Q: What are the two sequences?

A: The target is bacterial thioredoxin: MTASAGSKVLEISDANFASEVLQSPLPFLLDLAAEWCGPCKALAPLVGELADTYAGKVRFGSLDIDSNPEVPTRYQVRSIPTLLLFHQGEVVGQLIGAHPRPRLVALLEKAL

The starting design is a 78-residue minibinder: SERERLRRFFVELMREMAEKYGVKFDEERAKKVFEIAYRYLREEGIEPSEENFRKYAGRFFFVYRAGIDYEDFLKMLQ

The two are predicted to dock like this:
Amino acid sequence: MTASAGSKVLEISDANFASEVLQSPLPFLLDLAAEWCGPCKALAPLVGELADTYAGKVRFGSLDIDSNPEVPTRYQVRSIPTLLLFHQGEVVGQLIGAHPRPRLVALLEKAL
Amino acid sequence: SERERLRRFFVELMREMAEKYGVKFDEERAKKVFEIAYRYLREEGIEPSEENFRKYAGRFFFVYRAGIDYEDFLKMLQ
């Protein structure tokens, strides 16, 4: 199965995290989530909208913590959804929980 | 008892997952998470069983790894 041509939110796994996120030439916003998480599903459309808005300035991805426990363990993620903003291989900001758009914009601006 | 048997099964499931993902295994933590998992399944109308513990293992392993209690787990389910 191929990824959707219209999706700007990359599928991140433990296997591609280093190459796609840590080695990203742009800031990278990572959404840690799971299918069973109601607030995660509520947040996802906003993350998708922001991926369109910040195209070319920030890269976006989503990681399923059920099948990819290494990344959430490494960054001590204790609650989902959690947004981690990476820049030059380092976490430069985070949001824990689902938040309205202005809070996500404020997070993204930390790397710009 | 059946509950005790299921507890032993669940603890081994958490051991398997901890080994698979390179997480240090803590048997007492696994036992605490069993109580959370058992309660969760019962309250959702899902029978606690080996099959269902495996089916939902990802979310229970997150609870195990994150070290969160039942109330915090429920907040993520809404």
């Amino acid at each position: 199965m191929t990824a959707s041509a219209g999706s700007k939110v990359l599928e991140i796994s433990d296997a591609n995290f280093a190459s796609e996120v840590l080695q990203s030439p742009l800031p990278f916003l990572l959404d840690l989530a799971a299918e069973w998480c109601g607030p995660c599903k509520a947040l996802a459309p906003l993350v998708g909208e922001l991926a369109d808005t910040y195209a070319g300035k920030v890269r976006f991805g989503s990681l399923d913590i059920d099948s990819n426990p290494e990344v959430p363990t490494r960054y001590q993620v204790r609650s989902i959804p959690t947004l981690l903003l990476f820049h030059q291989g380092e976490v430069v900001g985070q949001l824990i929980g689902a938040h309205p758009r202005p809070r996500l914009v404020a997070l993204l601006e930390k790397a710009l | 008892s059946e509950r005790e048997r299921l507890r032993r099964f669940f603890v081994e499931l958490m051991r398997e997952m901890a080994e698979k993902y390179g997480v240090k295994f803590d048997e007492e933590r696994a036992k605490k998470v069993f109580e959370i998992a058992y309660r969760y399944l019962r309250e959702e109308g899902i029978e606690p069983s080996e099959e269902n513990f495996r089916k939902y293992a990802g979310r229970f392993f997150f609870v195990y790894r994150a070290g969160i209690d039942y109330e915090d787990f429920l907040k993520m389910l809404q």

Every structure and effect on binding here is a computed best guess, not a measurement.

Q: Where does the binder sit?

A: On a target surface made of loop residues E35 to C37, I65, D66 and Q76 to I80, and helical residues G38, P39, P69, E70, P72 and T73. The binder's first helix lays Y21 against the target's P69, its third supplies R59, F61, F62, R65 and A66, and its fourth brings F73, M76 and L77 to the target's W36. Each mutant edits the binder and is compared with the template, the best design so far.

Q: Claim: the mutant with A66→Y and I68→Y is predicted to bind better than the starting template. Agree or disagree?

A: Disagree; it is predicted to bind far worse. The binder's A66 rests against the target's R78, with a backbone hydrogen bond to it, while loop residue I68 only grazes that arginine. The mutant has no reliable docked structure. Two large rings may crowd this spot, but neither can be blamed alone.

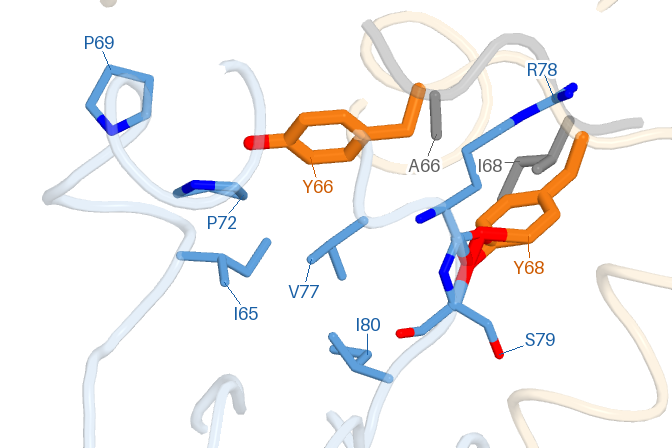
A66→Y and I68→Y near the target's R78, S79 and I80, with old side chains gray, new ones orange and target residues blue. Each close-up shows one of several predicted models, with close polar atoms joined by dashes; the text counts only contacts that most of the models share.

Q: Tell me what R29→N with I68→L does to predicted affinity.

A: Raises it greatly, and this becomes the template. Position 29, in the binder's second helix, has no lasting target contact either way, and leucine at 68 brushes the target's R78 as isoleucine did. The binder's R59 loses its backbone hydrogen bond to the target's D66, though in this template it forms a salt bridge there. The edited residues' contacts don't explain the gain.

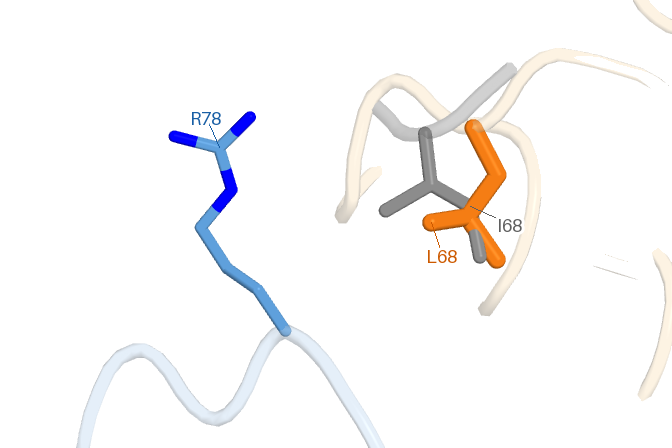
I68→L beside the target's R78.

Q: After R59→N and L77→F, how well is the binder expected to bind?

A: Probably far less well than before, and its placement becomes uncertain. In the template both binder residues lean on the target's W36; R59 also pairs with the target's D66, and L77 shares a backbone hydrogen bond with its G38. Asparagine is short and neutral, so it cannot make the salt bridge, and phenylalanine may fit poorly. Either could be responsible.

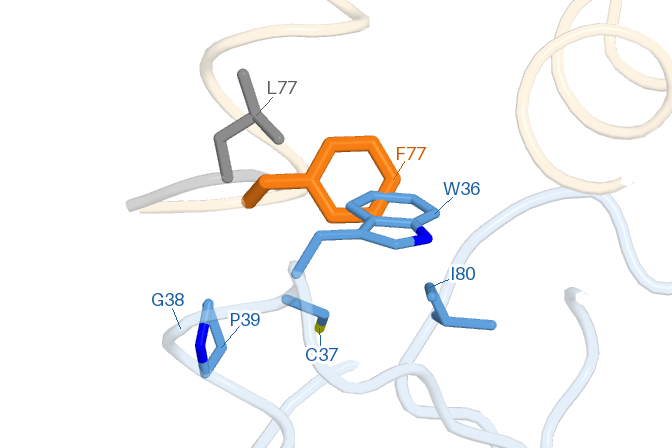
L77→F near the target's W36 and G38, with the mutant laid onto the template's pose.

Q: With R65→Q and M76→D, does the modelled binder attach better than before?

A: No, far less well. The binder's R65 hydrogen-bonds to the target's T73 and to the backbone of its P72 and V77; glutamine keeps only the V77 bond. Aspartate at 76 still touches the target's W36 and S79 but loses methionine's backbone bond to G38. A charge also seems ill-suited to a tryptophan surface that a greasy side chain had covered. The binder's F62 gains contact with the target's V77, evidently without compensating.

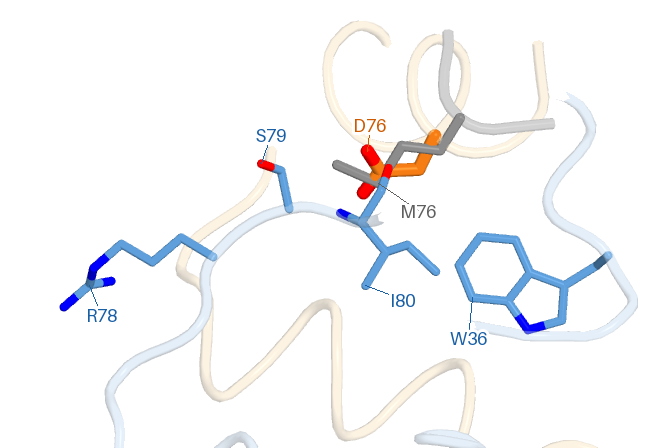
M76→D beside the target's W36 and S79.

Q: Are R65→K and F73→Y together predicted to strengthen or weaken binding?

A: Predicted to weaken it sharply. Lysine keeps the bond to the target's T73 but not those to the P72 and V77 backbone, plausibly because its single amine cannot span what arginine's broad tip does. Tyrosine still lies against the target's W36, now carrying a hydroxyl, and the binder's R59 loses its salt bridge to the target's D66.

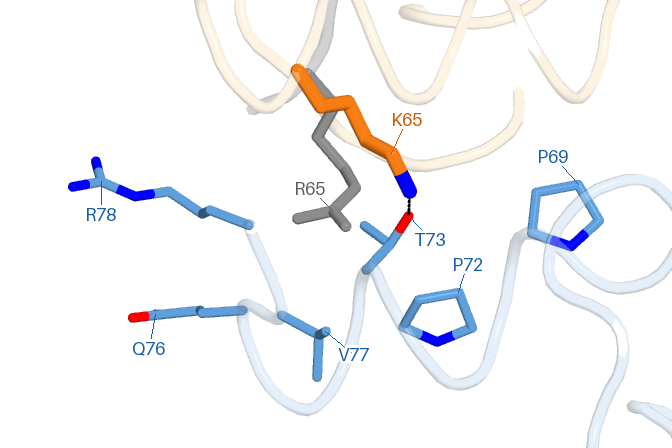
R65→K among the target's P72, T73 and V77.

Q: Do R59→W and F73→Y make the binder less effective in the prediction?

A: Yes, far less effective, with no dependable binding arrangement. Both original residues touch the target's W36. Tryptophan at 59 adds bulk and removes the charge that paired with the target's D66. Since F73→Y is also present, its share of the loss is unknown.

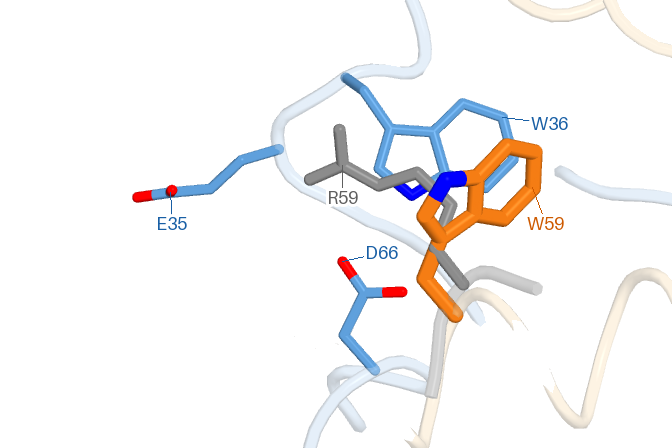
R59→W near the target's E35, W36 and D66.

Q: Claim: R59→Q with F73→M gives a better predicted binder than the template. Agree or disagree?

A: Disagree; it comes out far worse. Glutamine stays on the target's W36 but has no salt bridge to D66, and methionine loses the contact with W36 that phenylalanine's ring made. Elsewhere, the binder's R65 replaces F61 against the target's P69 and gives up its bonds to the P72 and V77 backbone. That suggests that loosening the hold around W36 shifts the whole interface.

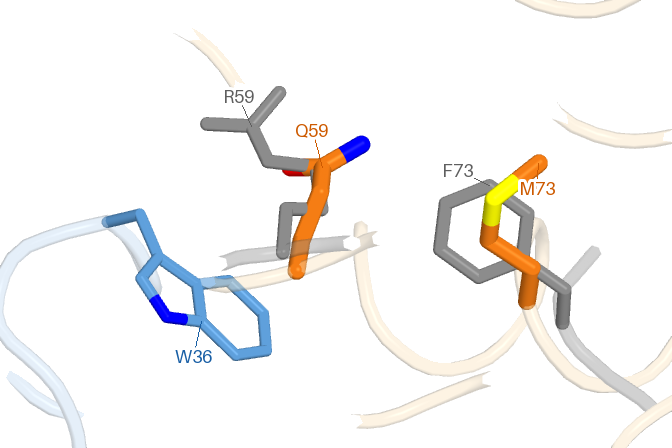
R59→Q and F73→M around the target's W36, with the old binder laid onto the new pose.

Q: What do R3→K and L77→R do to computed affinity?

A: They raise it, and both enter the template. Position 3, in the binder's first helix, makes no regular target contact before or after. Arginine at 77 keeps leucine's contact with the target's W36 and the backbone bond to G38; its long hydrocarbon stem can presumably do leucine's job. Meanwhile the binder's R59 adds a salt bridge to the target's E35 and nestles against D66. That may account for the gain, though neither edit is isolated.

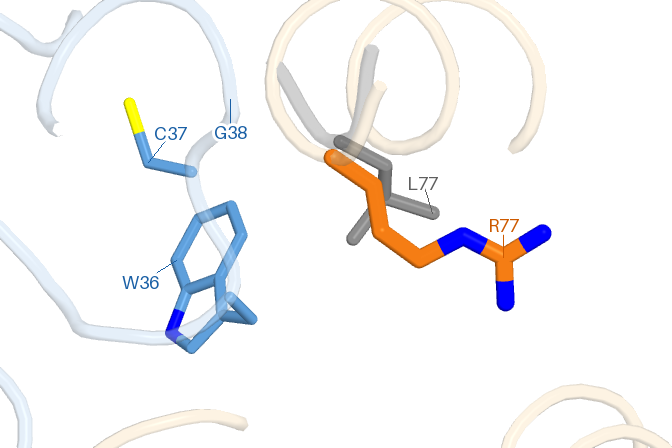
L77→R beside the target's W36, C37 and G38.

Q: How well should the binder bind after Y21→Q and R59→A?

A: Probably much less well. Glutamine at 21 touches the target's P69 and E70, as tyrosine did, though without a ring to lay on proline. Alanine at 59 still meets the target's W36 and makes a backbone hydrogen bond to D66, but the salt bridges to E35 and D66 vanish, a likely cost. The binder's A66 takes over from R65 in making a backbone bond to the target's R78.

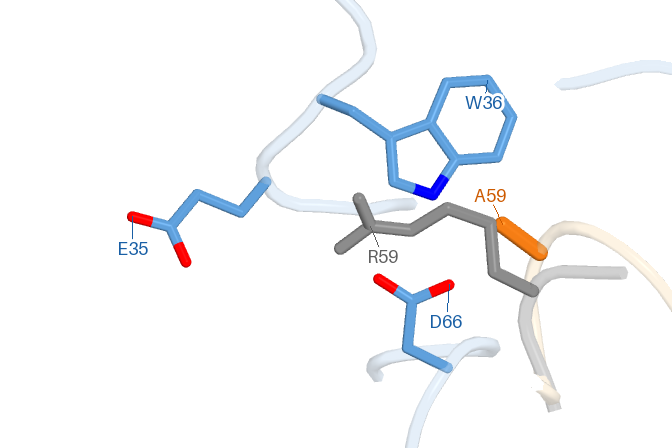
R59→A facing the target's E35, W36 and D66.

Q: Is the binder expected to attach better after R65→H alone?

A: No, about as before, so the template keeps arginine. Histidine retains the hydrogen bonds to the backbone of the target's P72 and V77, and its own backbone still bonds to R78. It loses the hydrogen bond to the target's T73 but rests against T73 and Q76, and arginine's positive charge no longer sits near the target's R78. These changes may cancel. Hydrogen bonding to the target's backbone seems to matter more here than charge.

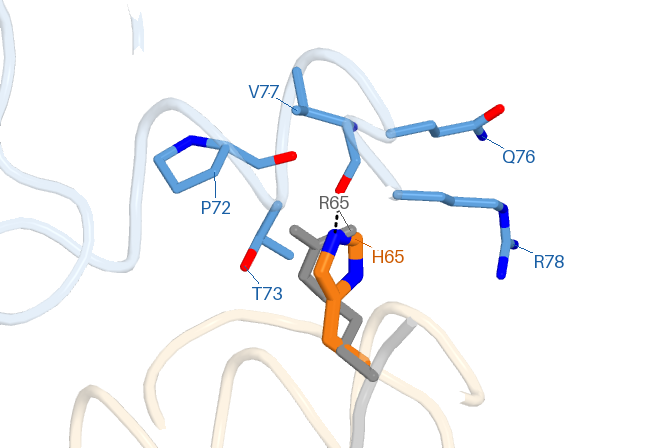
R65→H among the target's P72, T73, Q76, V77 and R78.

Q: Is the mutant with R65→K and L68→I predicted to strengthen or weaken binding?

A: To weaken it greatly. Lysine bonds to the target's T73 and the backbone of P69, again missing P72 and V77. Isoleucine at 68 loses leucine's faint touch on the target's R78. This also reverses an edit from an earlier successful pair, so the loss cannot be pinned on lysine alone.

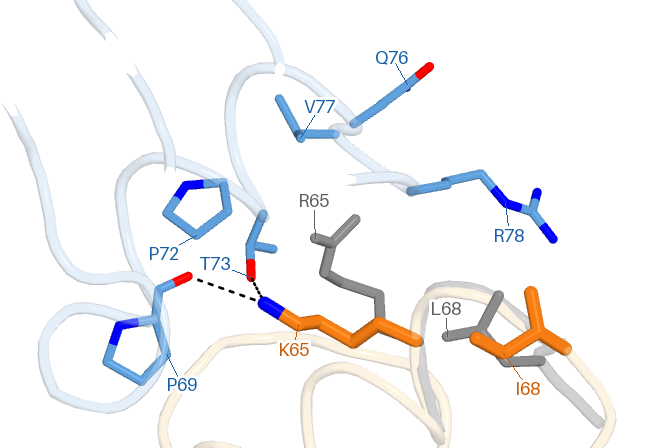
R65→K and L68→I near the target's P69, T73 and R78.

Q: Do F61→K and F73→H leave the modelled binder less effective?

A: Yes, much less, and no trustworthy complex emerges. The binder's F61 covers the target's P69, and its F73 meets the target's W36. Proline and tryptophan both offer largely nonpolar rings, so a charged lysine and a smaller, polar histidine are probably poor partners.

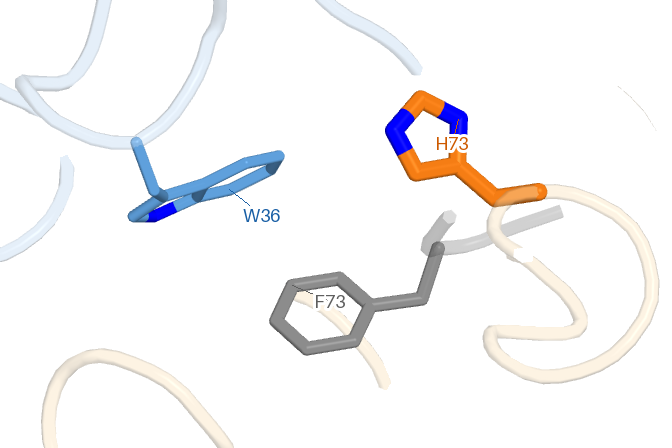
F73→H beside the target's W36.

Q: Claim: the mutant with R59→A and A66→S is predicted to outbind the template. Agree or disagree?

A: Disagree; it is far worse. Serine keeps alanine's contact with the target's R78 and adds hydrogen bonds to it, and the binder's F62 gains contact with the target's V77 and I80. But alanine at 59 again forfeits the salt bridges to the target's E35 and D66, which probably outweighs those additions.

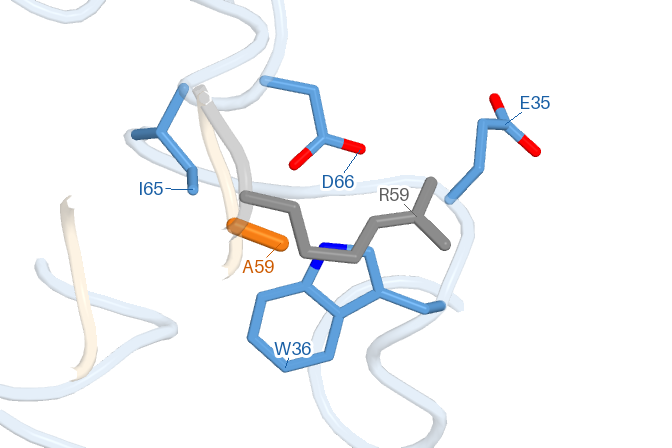
R59→A near the target's E35, W36, I65 and D66.

Q: Tell me how L68→F with R77→Y changes predicted affinity.

A: It lowers it greatly. Phenylalanine at 68 just skims the target's R78, like leucine. Tyrosine at 77 still touches the target's W36, but both it and the binder's M76 lose their backbone bonds to G38. The binder's R59 also lets go of the target's E35, and its R65 of P72. A rigid ring at 77 may displace the fourth helix, consistent with the earlier phenylalanine mutant, though both carry a second edit.

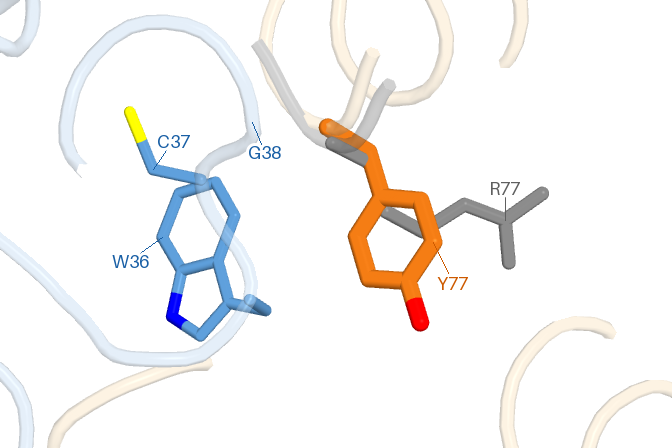
R77→Y beside the target's W36, C37 and G38.

Q: After R59→I and R65→M, how well is it predicted to bind?

A: Less well than before. Isoleucine lies against the target's W36 and D66, and methionine against its P72 and T73, but the arginines' salt bridges and hydrogen bonds are gone. Nonpolar contact apparently replaces only part of what they supply.

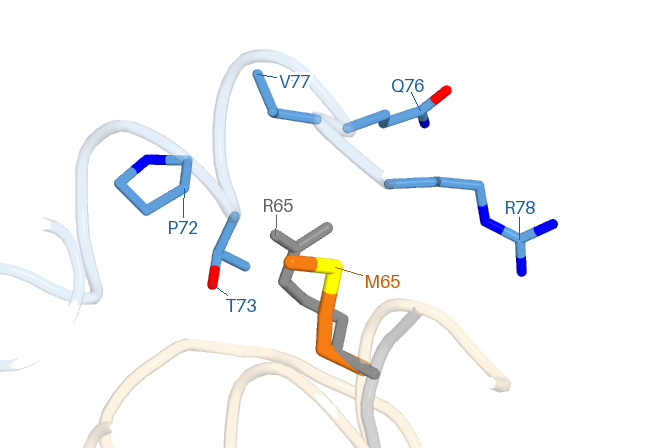
R65→M near the target's P72, T73 and V77.

Q: Does the binder attach better in the prediction after L74→E?

A: Yes, it attaches better, and this becomes the template. Position 74, in the binder's fourth helix, has no persistent target contact as either residue. The binder's F62 gains contact with the target's I80, but it does so in some poorer mutants too, so the contacts don't explain the gain. Glutamate might steady its helix by pairing with the binder's nearby R77, though that is speculation.

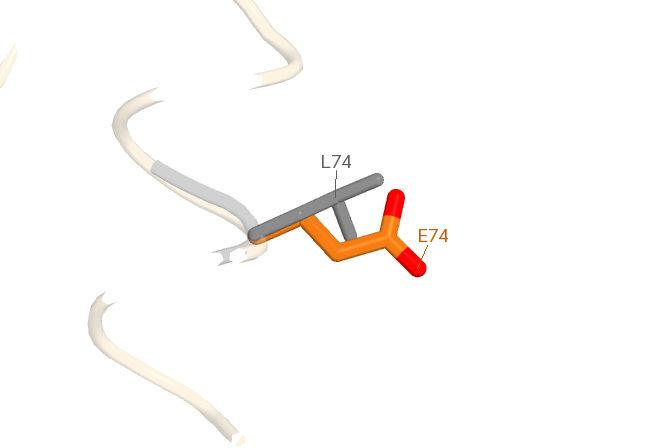
L74→E, with no target residue close enough to be drawn.

Q: Which design is best overall?

A: That last one, carrying R3→K, R29→N, I68→L, L74→E and L77→R. It is predicted to bind far better than the start, with a confidently modelled interface. Its sequence is: SEKERLRRFFVELMREMAEKYGVKFDEENAKKVFEIAYRYLREEGIEPSEENFRKYAGRFFFVYRAGLDYEDFEKMRQ

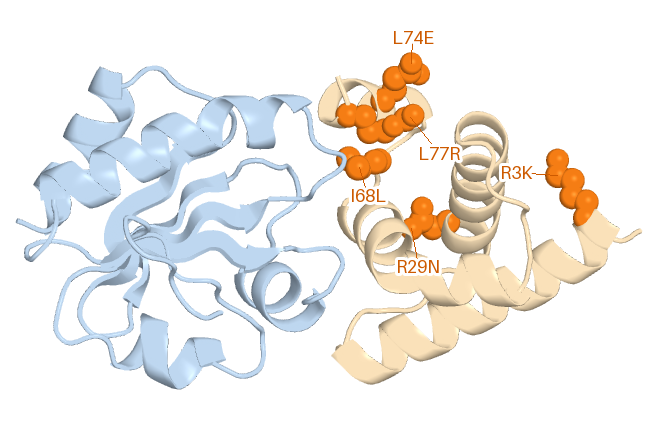
The final complex, with the target pale blue, the binder pale orange and side chains that differ from the start as orange spheres.

Q: What does this target want from a binder?

A: The predictions favor arginine at binder position 59, bridging the target's E35 and D66 while lying on W36. At 65 they favor arginine or histidine, either of which bonds to the backbone of the target's P72 and V77.

They also favor covering the target's W36 with the binder's F62, F73, M76 and R77, with the backbone at 76 and 77 bonded to the target's G38. The binder's Y21 and F61 supply rings against the target's P69, while F62, never edited, also reaches the target's I65 and R78 to I80. Beside the target's R78, the best design has a small alanine at 66 and leucine at 68; away from the interface, glutamate beats leucine at 74.

The predictions argue against losing the charge at 59, lysine, glutamine or methionine at 65, aromatic rings at 66, 68 or 77, charges at 61 or 76, and replacing F73. Those warnings all come from paired edits, so each is less certain on its own.